# Changing a nanobody against a SnoaL-like domain-containing protein

The target is a SnoaL-like domain-containing protein, or one domain of it: MRSAYRIVSDHYAASSRGDLAGMLADMDERTEWTEMAGFPLAGTYVGAAAIGAGVFQALQRDWEGFRVEIERLIDGGDSVIAVGRYAATHRRSGKSFEARVAHVWTVEDGRIRRFEQFCDTLLVDRATR

The starting binder is a nanobody (VHH): QVQLQESGGGLVQPGGSLRLSCAASGFTSSDPFSNWVRQAPGEGREWVSSIFWDTGITYYADSVKGRFTIARDNVKNTLYLLMDSLKSDDTAVYYCARLTSDSGSGGRYTMSWGQGTQVTVSS

In silico complex, binder last:
Amino acid sequence: MRSAYRIVSDHYAASSRGDLAGMLADMDERTEWTEMAGFPLAGTYVGAAAIGAGVFQALQRDWEGFRVEIERLIDGGDSVIAVGRYAATHRRSGKSFEARVAHVWTVEDGRIRRFEQFCDTLLVDRATR
Amino acid sequence: QVQLQESGGGLVQPGGSLRLSCAASGFTSSDPFSNWVRQAPGEGREWVSSIFWDTGITYYADSVKGRFTIARDNVKNTLYLLMDSLKSDDTAVYYCARLTSDSGSGGRYTMSWGQGTQVTVSS
Repeated sequence: MRSAYRIVSDHYAASSRGDLAGMLADMDERTEWTEMAGFPLAGTYVGAAAIGAGVFQALQRDWEGFRVEIERLIDGGDSVIAVGRYAATHRRSGKSFEARVAHVWTVEDGRIRRFEQFCDTLLVDRATR
Repeated sequence: QVQLQESGGGLVQPGGSLRLSCAASGFTSSDPFSNWVRQAPGEGREWVSSIFWDTGITYYADSVKGRFTIARDNVKNTLYLLMDSLKSDDTAVYYCARLTSDSGSGGRYTMSWGQGTQVTVSS
């Protein structure tokens, strides 16, 4: 069974190559994915289908080149913290942003149980205007 | 609670056309995305198409692009999938799926699924 650190690493690897199936591979119907209050997609998405549609596809719809660049992963056993930055250009406004981000992951029984996003929502919001 | 019911499936010959419908009732949440997903025998579910309800912006899987059209009717609260130039590879159960929230923006989002409608493409 892969460690939480390996599972999260594999998720970011899939993300960097635009592999939606790979990004969802370790999620199931119980996975809770929270986009921070103040982020355009704010809320908690429950289950791989809701996460894929409501977060990943929605980001592709609204943003050109939306990406997370991970600076480091902190191994907390069943929890992993990723520190990095978002970068994207908003398709409607044409404005670009870069913002620091932290992601907190919780893994149970080899599956992603919880994800929580923390980022500079002011920079993101300004880019949508 | 959202209830979704698909209809319009059936048996068609290759090159034929079908229109699938998905009627929604019991709706109490905002729904930014509506989707068609299919499942062929012995396979996992495959995303087919999405429409953003407010803007009408559409997305298609490469396998159906140019042949299928997703549409919605705000008055009837109904989602459609217009399928043209059908191939045997399109044989599947087709599900509509809608992202729903328990309290609107900032709430909890889950995917609500219909019962499915069978599409069979064979000569």

The target site combines a strand surface (Glu32 and Gly43 to Val46), the adjacent loop residue Ala42, and a helical stretch from Ala49 to Arg61. Numbering is sequential along each chain and follows no antibody scheme. All structures and outcomes here are computed predictions, with no experiment behind them. Each variant changes binder residues in the incumbent, the best design so far, and replaces it only if superior.

1. What happens when Gly107 changes to Asn? This CDR3 glycine makes a backbone-to-backbone hydrogen bond with target Thr44. Result: the variant is about level by the score, so glycine stays. Asn107 keeps the bond, which needs no particular side chain. Binder Gly106 loses its backbone bond to target Ala42, and binder Tyr109 its contact with target Gly43, at no evident net cost.

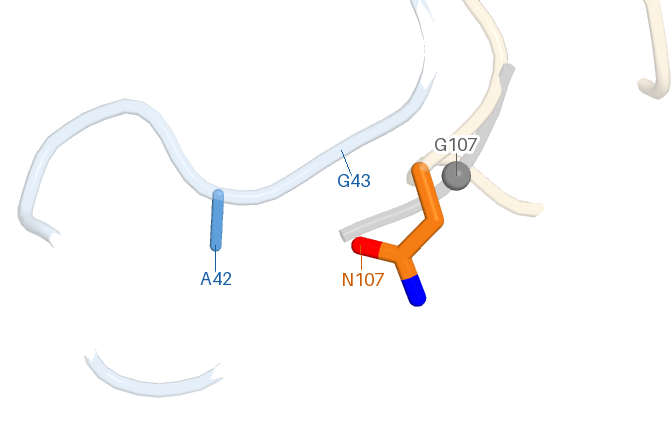
Gly107 to Asn near target Ala42 and Gly43, with the old residue gray, the new one orange and target residues blue. The close-ups each come from a single predicted structure, whose polar contacts are dashed; the description keeps to bonds found in a majority of the models.

2. How does a shorter side chain fare, with Leu99 to Val? The leucine, in CDR3, rests against target Tyr45 and Ala50. Result: valine is inferior by the score. The model cannot place this variant reliably, so its contacts are unknown, but valine may be too short to reach the same surface.

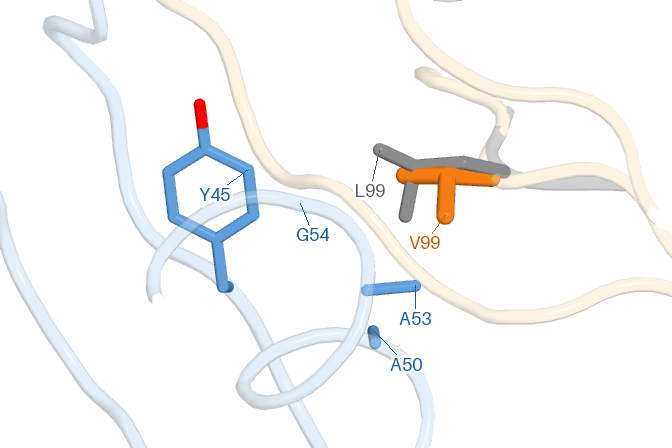
Leu99 to Val beside target Tyr45, Ala50, Ala53 and Gly54.

3. What follows from changing Tyr109 to Val in CDR3? The tyrosine lies against target Gly43 and Tyr45, while its backbone pairs with that of target Thr44 and Val46. Result: by the score, this variant is inferior. No dependable arrangement of the complex emerges. Valine generally suits strands, but it probably cannot replace the broad face of an aromatic ring.

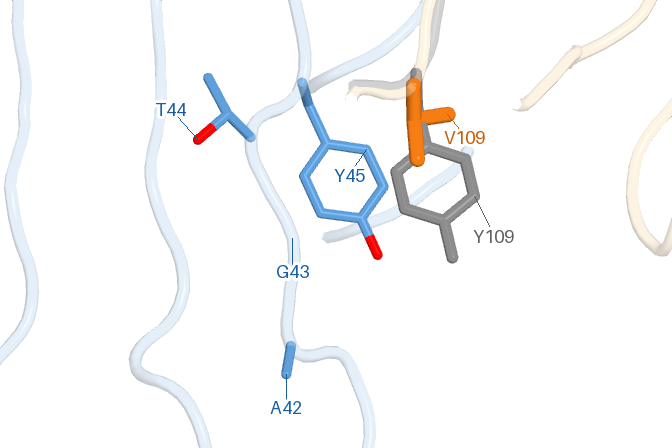
Tyr109 to Val alongside target Ala42 through Tyr45.

4. What does Phe33 to Val do in CDR1? The phenylalanine contacts Ala53 and Gln57 on the target's helical stretch. Result: the variant is superior by the score and becomes the incumbent. Val33 only grazes target Ala53, so added contact at this position does not explain the gain. Removing the ring may let neighboring binder residues settle against the helix.

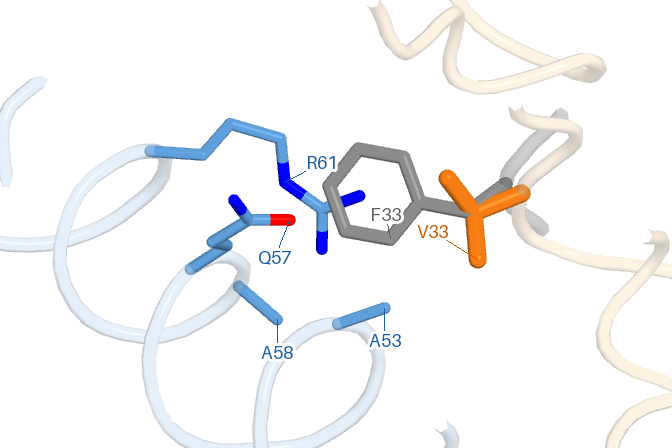
Phe33 to Val facing target Ala53, Gln57, Ala58 and Arg61.

5. How does Phe52 to Met compare? In the incumbent, this CDR2 ring sits against target Ala58 and Arg61. Result: methionine is inferior by the score. It keeps the contact with target Arg61 but loses Ala58, suggesting that a rigid, flat ring covers this patch better than a flexible chain.

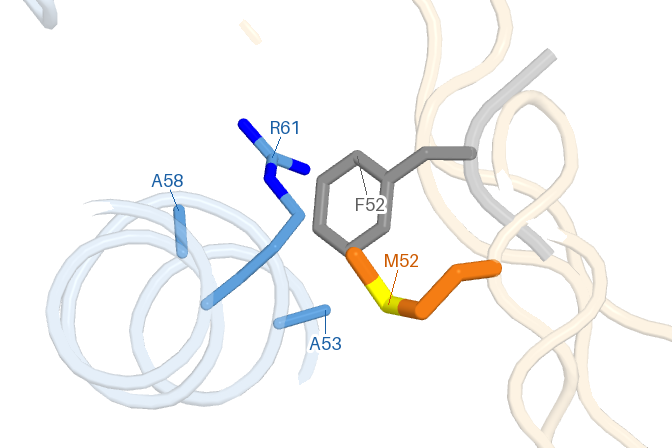
Phe52 to Met with target Ala53, Ala58 and Arg61.

6. What comes of Ser105 to Arg? The small CDR3 serine only brushes target Ala42. Result: the score is essentially unchanged, and serine remains. Arg105 forms hydrogen bonds to the backbone of target Phe39 and Pro40. Their benefit may be offset by the cost of immobilizing a long side chain and stripping water from it.

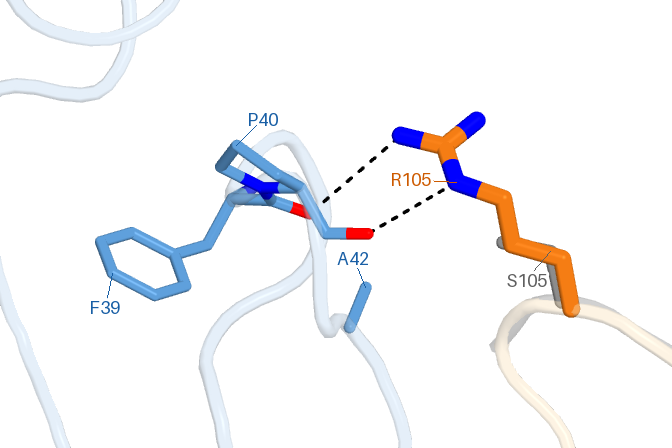
Ser105 to Arg near target Phe39, Pro40 and Ala42.

7. What is the effect of Leu99 to His? In the current incumbent, this CDR3 leucine leans on target Ala50. Result: the variant is far inferior by the score. Its placement is uncertain, but a polar ring plausibly makes a poor partner for alanine's methyl group.

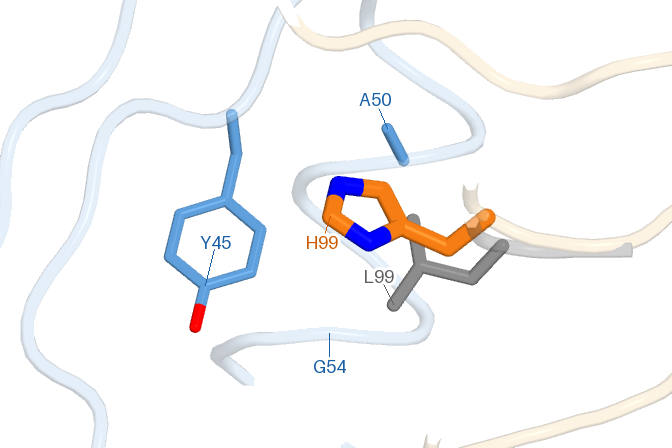
Leu99 to His, overlaid on the incumbent's pose, with target Tyr45, Ala50 and Gly54.

8. What about Leu99 to Lys? A long, charged side chain replaces the leucine touching target Ala50. Result: lysine is far inferior by the score. The model again finds no trustworthy placement. Burying a charge against a nonpolar surface is a likely penalty.

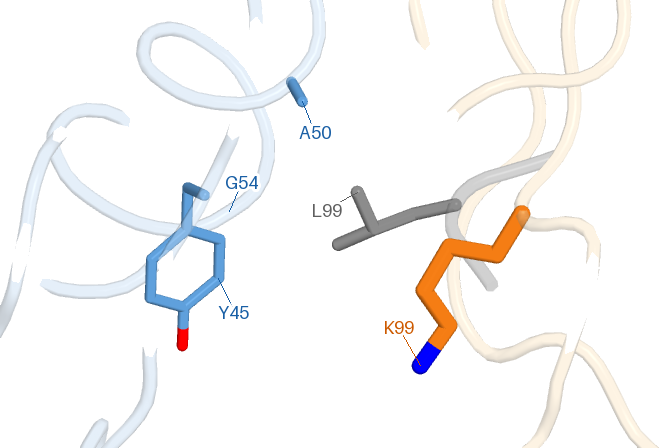
Leu99 to Lys beside target Tyr45, Ala50 and Gly54.

9. How does the design respond to Arg108 to His? This CDR3 arginine forms a salt bridge with target Glu32 and touches target Val46. Result: by the score, histidine is inferior. It rests on target Thr44 and keeps neither earlier contact. Being shorter and mostly neutral, it is probably ill suited to pairing with the glutamate.

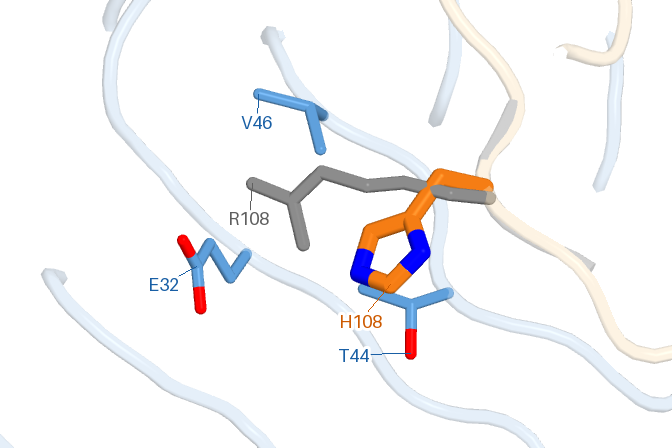
Arg108 to His with target Glu32, Thr44 and Val46.

10. Does Met111 to Leu make a difference? The CDR3 methionine lies against target Ala49. Result: the variant is inferior by the score. Leu111 touches both Ala49 and Ala50 of the target, but binder Arg108 loses contact with target Val46. The branched side chain may fit less comfortably and shift the loop.

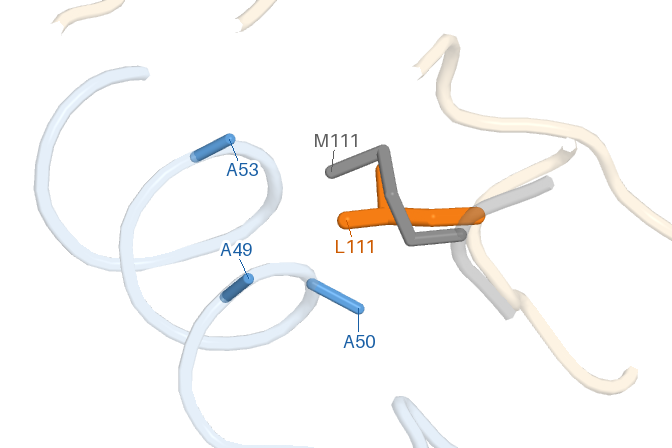
Met111 to Leu facing target Ala49, Ala50 and Ala53.

11. What do Asp31 to Thr, Thr55 to Asp and Thr110 to Arg do together? Binder Asp31 in CDR1 and Thr55 in CDR2 have no consistent target contact, while Thr110 in CDR3 touches target Val46. Result: the variant is far superior by the score, and all three changes carry forward.

Thr31 still lacks a steady partner, Asp55 forms a salt bridge with target Arg61, and Arg110 stays against target Val46. Elsewhere, binder Tyr59 gains contact with target Gln57, and binder Arg108 trades target Val46 for Thr44. The bond from binder Gly106 to target Ala42 disappears, as does the contact of binder Tyr109 with target Gly43. The new charge pair is a plausible contributor, but no variant separates the three changes.

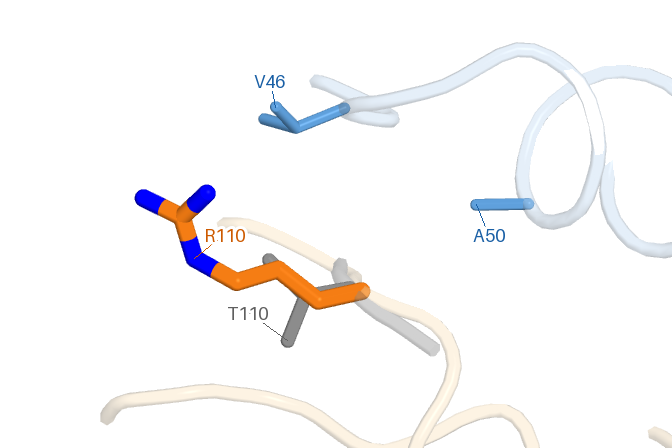
Thr110 to Arg near target Val46 and Ala50.

12. What happens with Ser50 to Gln in CDR2? The serine forms a hydrogen bond with target Gln57. Result: glutamine is far inferior by the score. It also bonds to target Gln57, but binder Tyr59 loses its contact with that residue. The longer side chain may crowd this part of the interface.

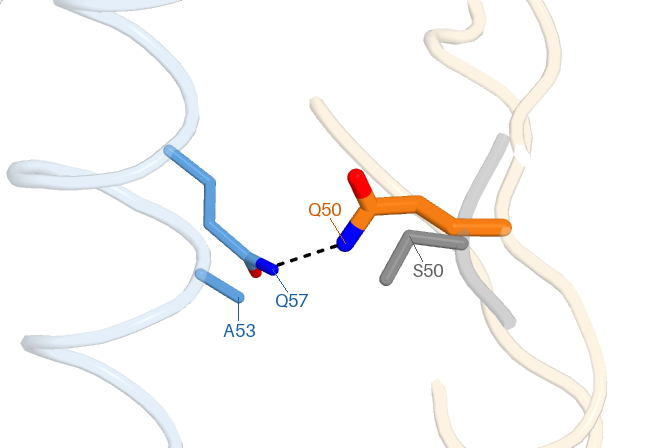
Ser50 to Gln with target Ala53 and Gln57.

13. Where does Met111 to Val leave the design? The CDR3 methionine still contacts target Ala49. Result: by the score, the variant is far inferior. Like leucine, valine touches target Ala49 and Ala50, so the contacts alone do not explain the decline. Both outcomes suggest a preference for methionine's flexible, unbranched chain.

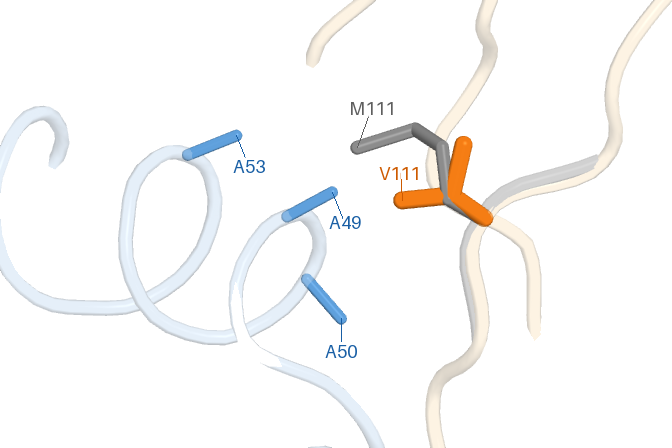
Met111 to Val beside target Ala49, Ala50 and Ala53.

14. How do Leu99 to Phe, Ser105 to Gly and Met111 to Ala fare together in CDR3? Leu99 contacts target Tyr45 and Ala50, Ser105 has no steady partner, and Met111 contacts target Ala49. Result: the combination is far inferior by the score. Phe99 meets target Ala50 and Gly54 but loses Tyr45. Gly105 skims target Ala42, and Ala111 only grazes target Val46, Ala49 and Ala50. Poorer nonpolar fit is plausible, though this variant cannot apportion the loss.

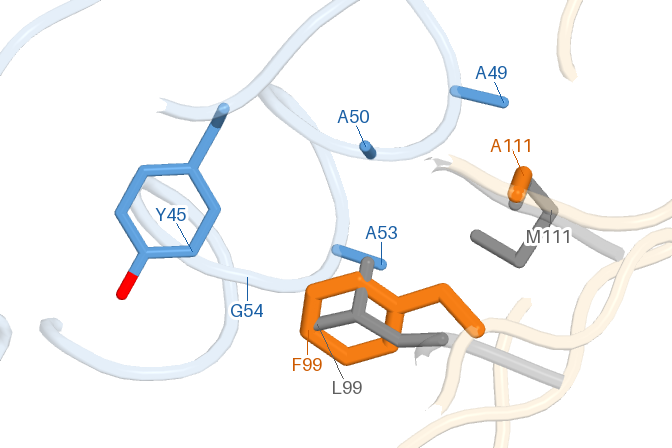
Leu99 to Phe and Met111 to Ala with target Tyr45, Ala49, Ala50, Ala53 and Gly54.

15. What does Ser50 to Val bring? A nonpolar side chain replaces the CDR2 hydroxyl bonded to target Gln57. Result: valine is inferior by the score. It touches target Gln57 without a hydrogen bond, and binder Tyr59 again loses contact there. Taken with the glutamine variant, this suggests that the position needs to be small, and preferably polar.

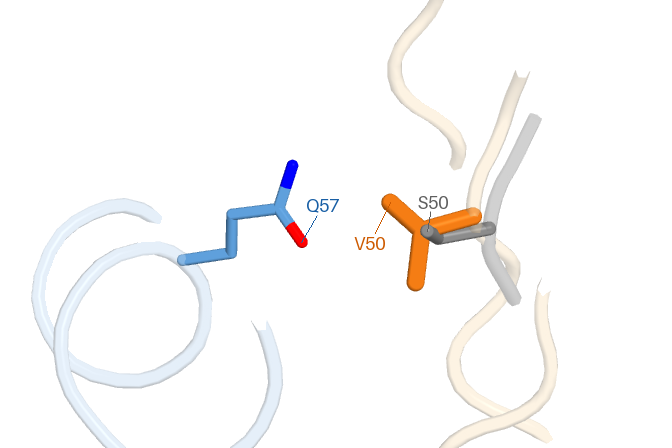
Ser50 to Val next to target Gln57.

16. What does Leu99 to Phe do alone? The CDR3 leucine sits against target Tyr45 and Ala50. Result: this single change is far inferior by the score. The ring contacts target Ala50, Ala53 and Gly54 but leaves Tyr45, and binder Tyr59 loses target Gln57. Across the substitutions tried, this spot appears to require leucine's size and shape as well as its nonpolar character.

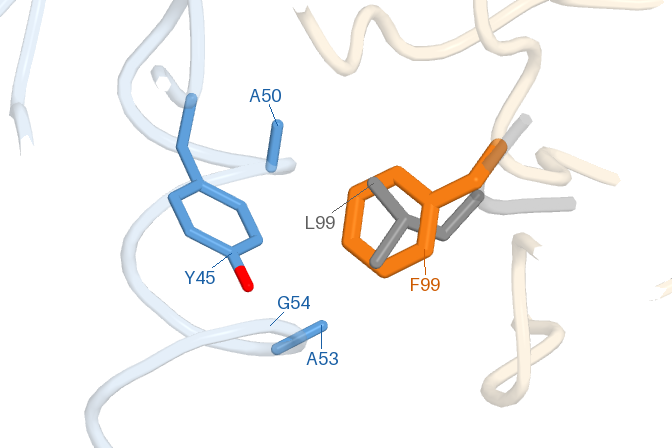
Leu99 to Phe among target Tyr45, Ala50, Ala53 and Gly54.

17. What is the combined effect of Asp54 to Gln, Tyr59 to His and Arg110 to Met? In CDR2, Asp54 forms a salt bridge with target Arg61, and Tyr59 lies across target Gln57, Gln60 and Arg61. In CDR3, Arg110 touches target Val46. Result: the variant is far inferior by the score. Met110 keeps that contact, but neither Gln54 nor His59 steadily engages the target. The CDR2 losses offer a likely explanation, although no change is tested alone.

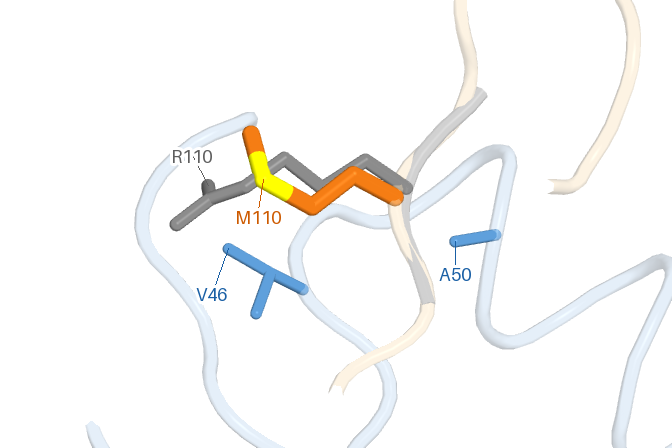
Arg110 to Met near target Val46 and Ala50.

The best design carries Asp31 to Thr, Phe33 to Val, Thr55 to Asp and Thr110 to Arg. It is far superior to the start by the score, and its interface is predicted with confidence.

Its sequence is: QVQLQESGGGLVQPGGSLRLSCAASGFTSSTPVSNWVRQAPGEGREWVSSIFWDDGITYYADSVKGRFTIARDNVKNTLYLLMDSLKSDDTAVYYCARLTSDSGSGGRYRMSWGQGTQVTVSS

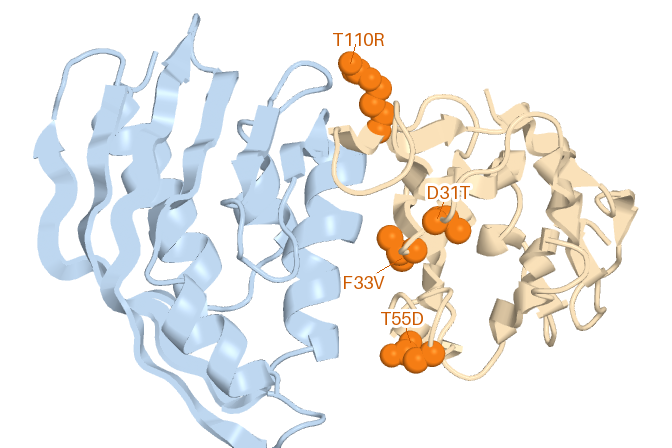
The final complex, with the target pale blue, the binder pale orange and side chains differing from the start as orange spheres.

Against this target, the predictions favor a binder that engages both the strand surface and the helical stretch. Along the strand, binder Gly107 and Tyr109 supply backbone hydrogen bonds, with the tyrosine ring against target Tyr45. Binder Arg108 offers a long, positive side chain to target Glu32, and Arg110 covers target Val46. Nearby, the predictions favor leucine at binder position 99, against target Tyr45 and Ala50, and unbranched methionine at 111, against target Ala49.

Farther along the helical stretch, the favored binder has a compact Val33 by target Ala53 and a small, hydrogen-bonding Ser50 by target Gln57. It surrounds target Arg61 with its own aromatic Phe52 and Tyr59, nonpolar Ile57, and acidic Asp54 and Asp55.

The predictions argue against shorter, aromatic or charged replacements at binder position 99, branching at 111, extra bulk at 50, and giving up the arginine at 108 or the rings at 52 and 109. Extra contacts alone do not ensure stronger predicted binding.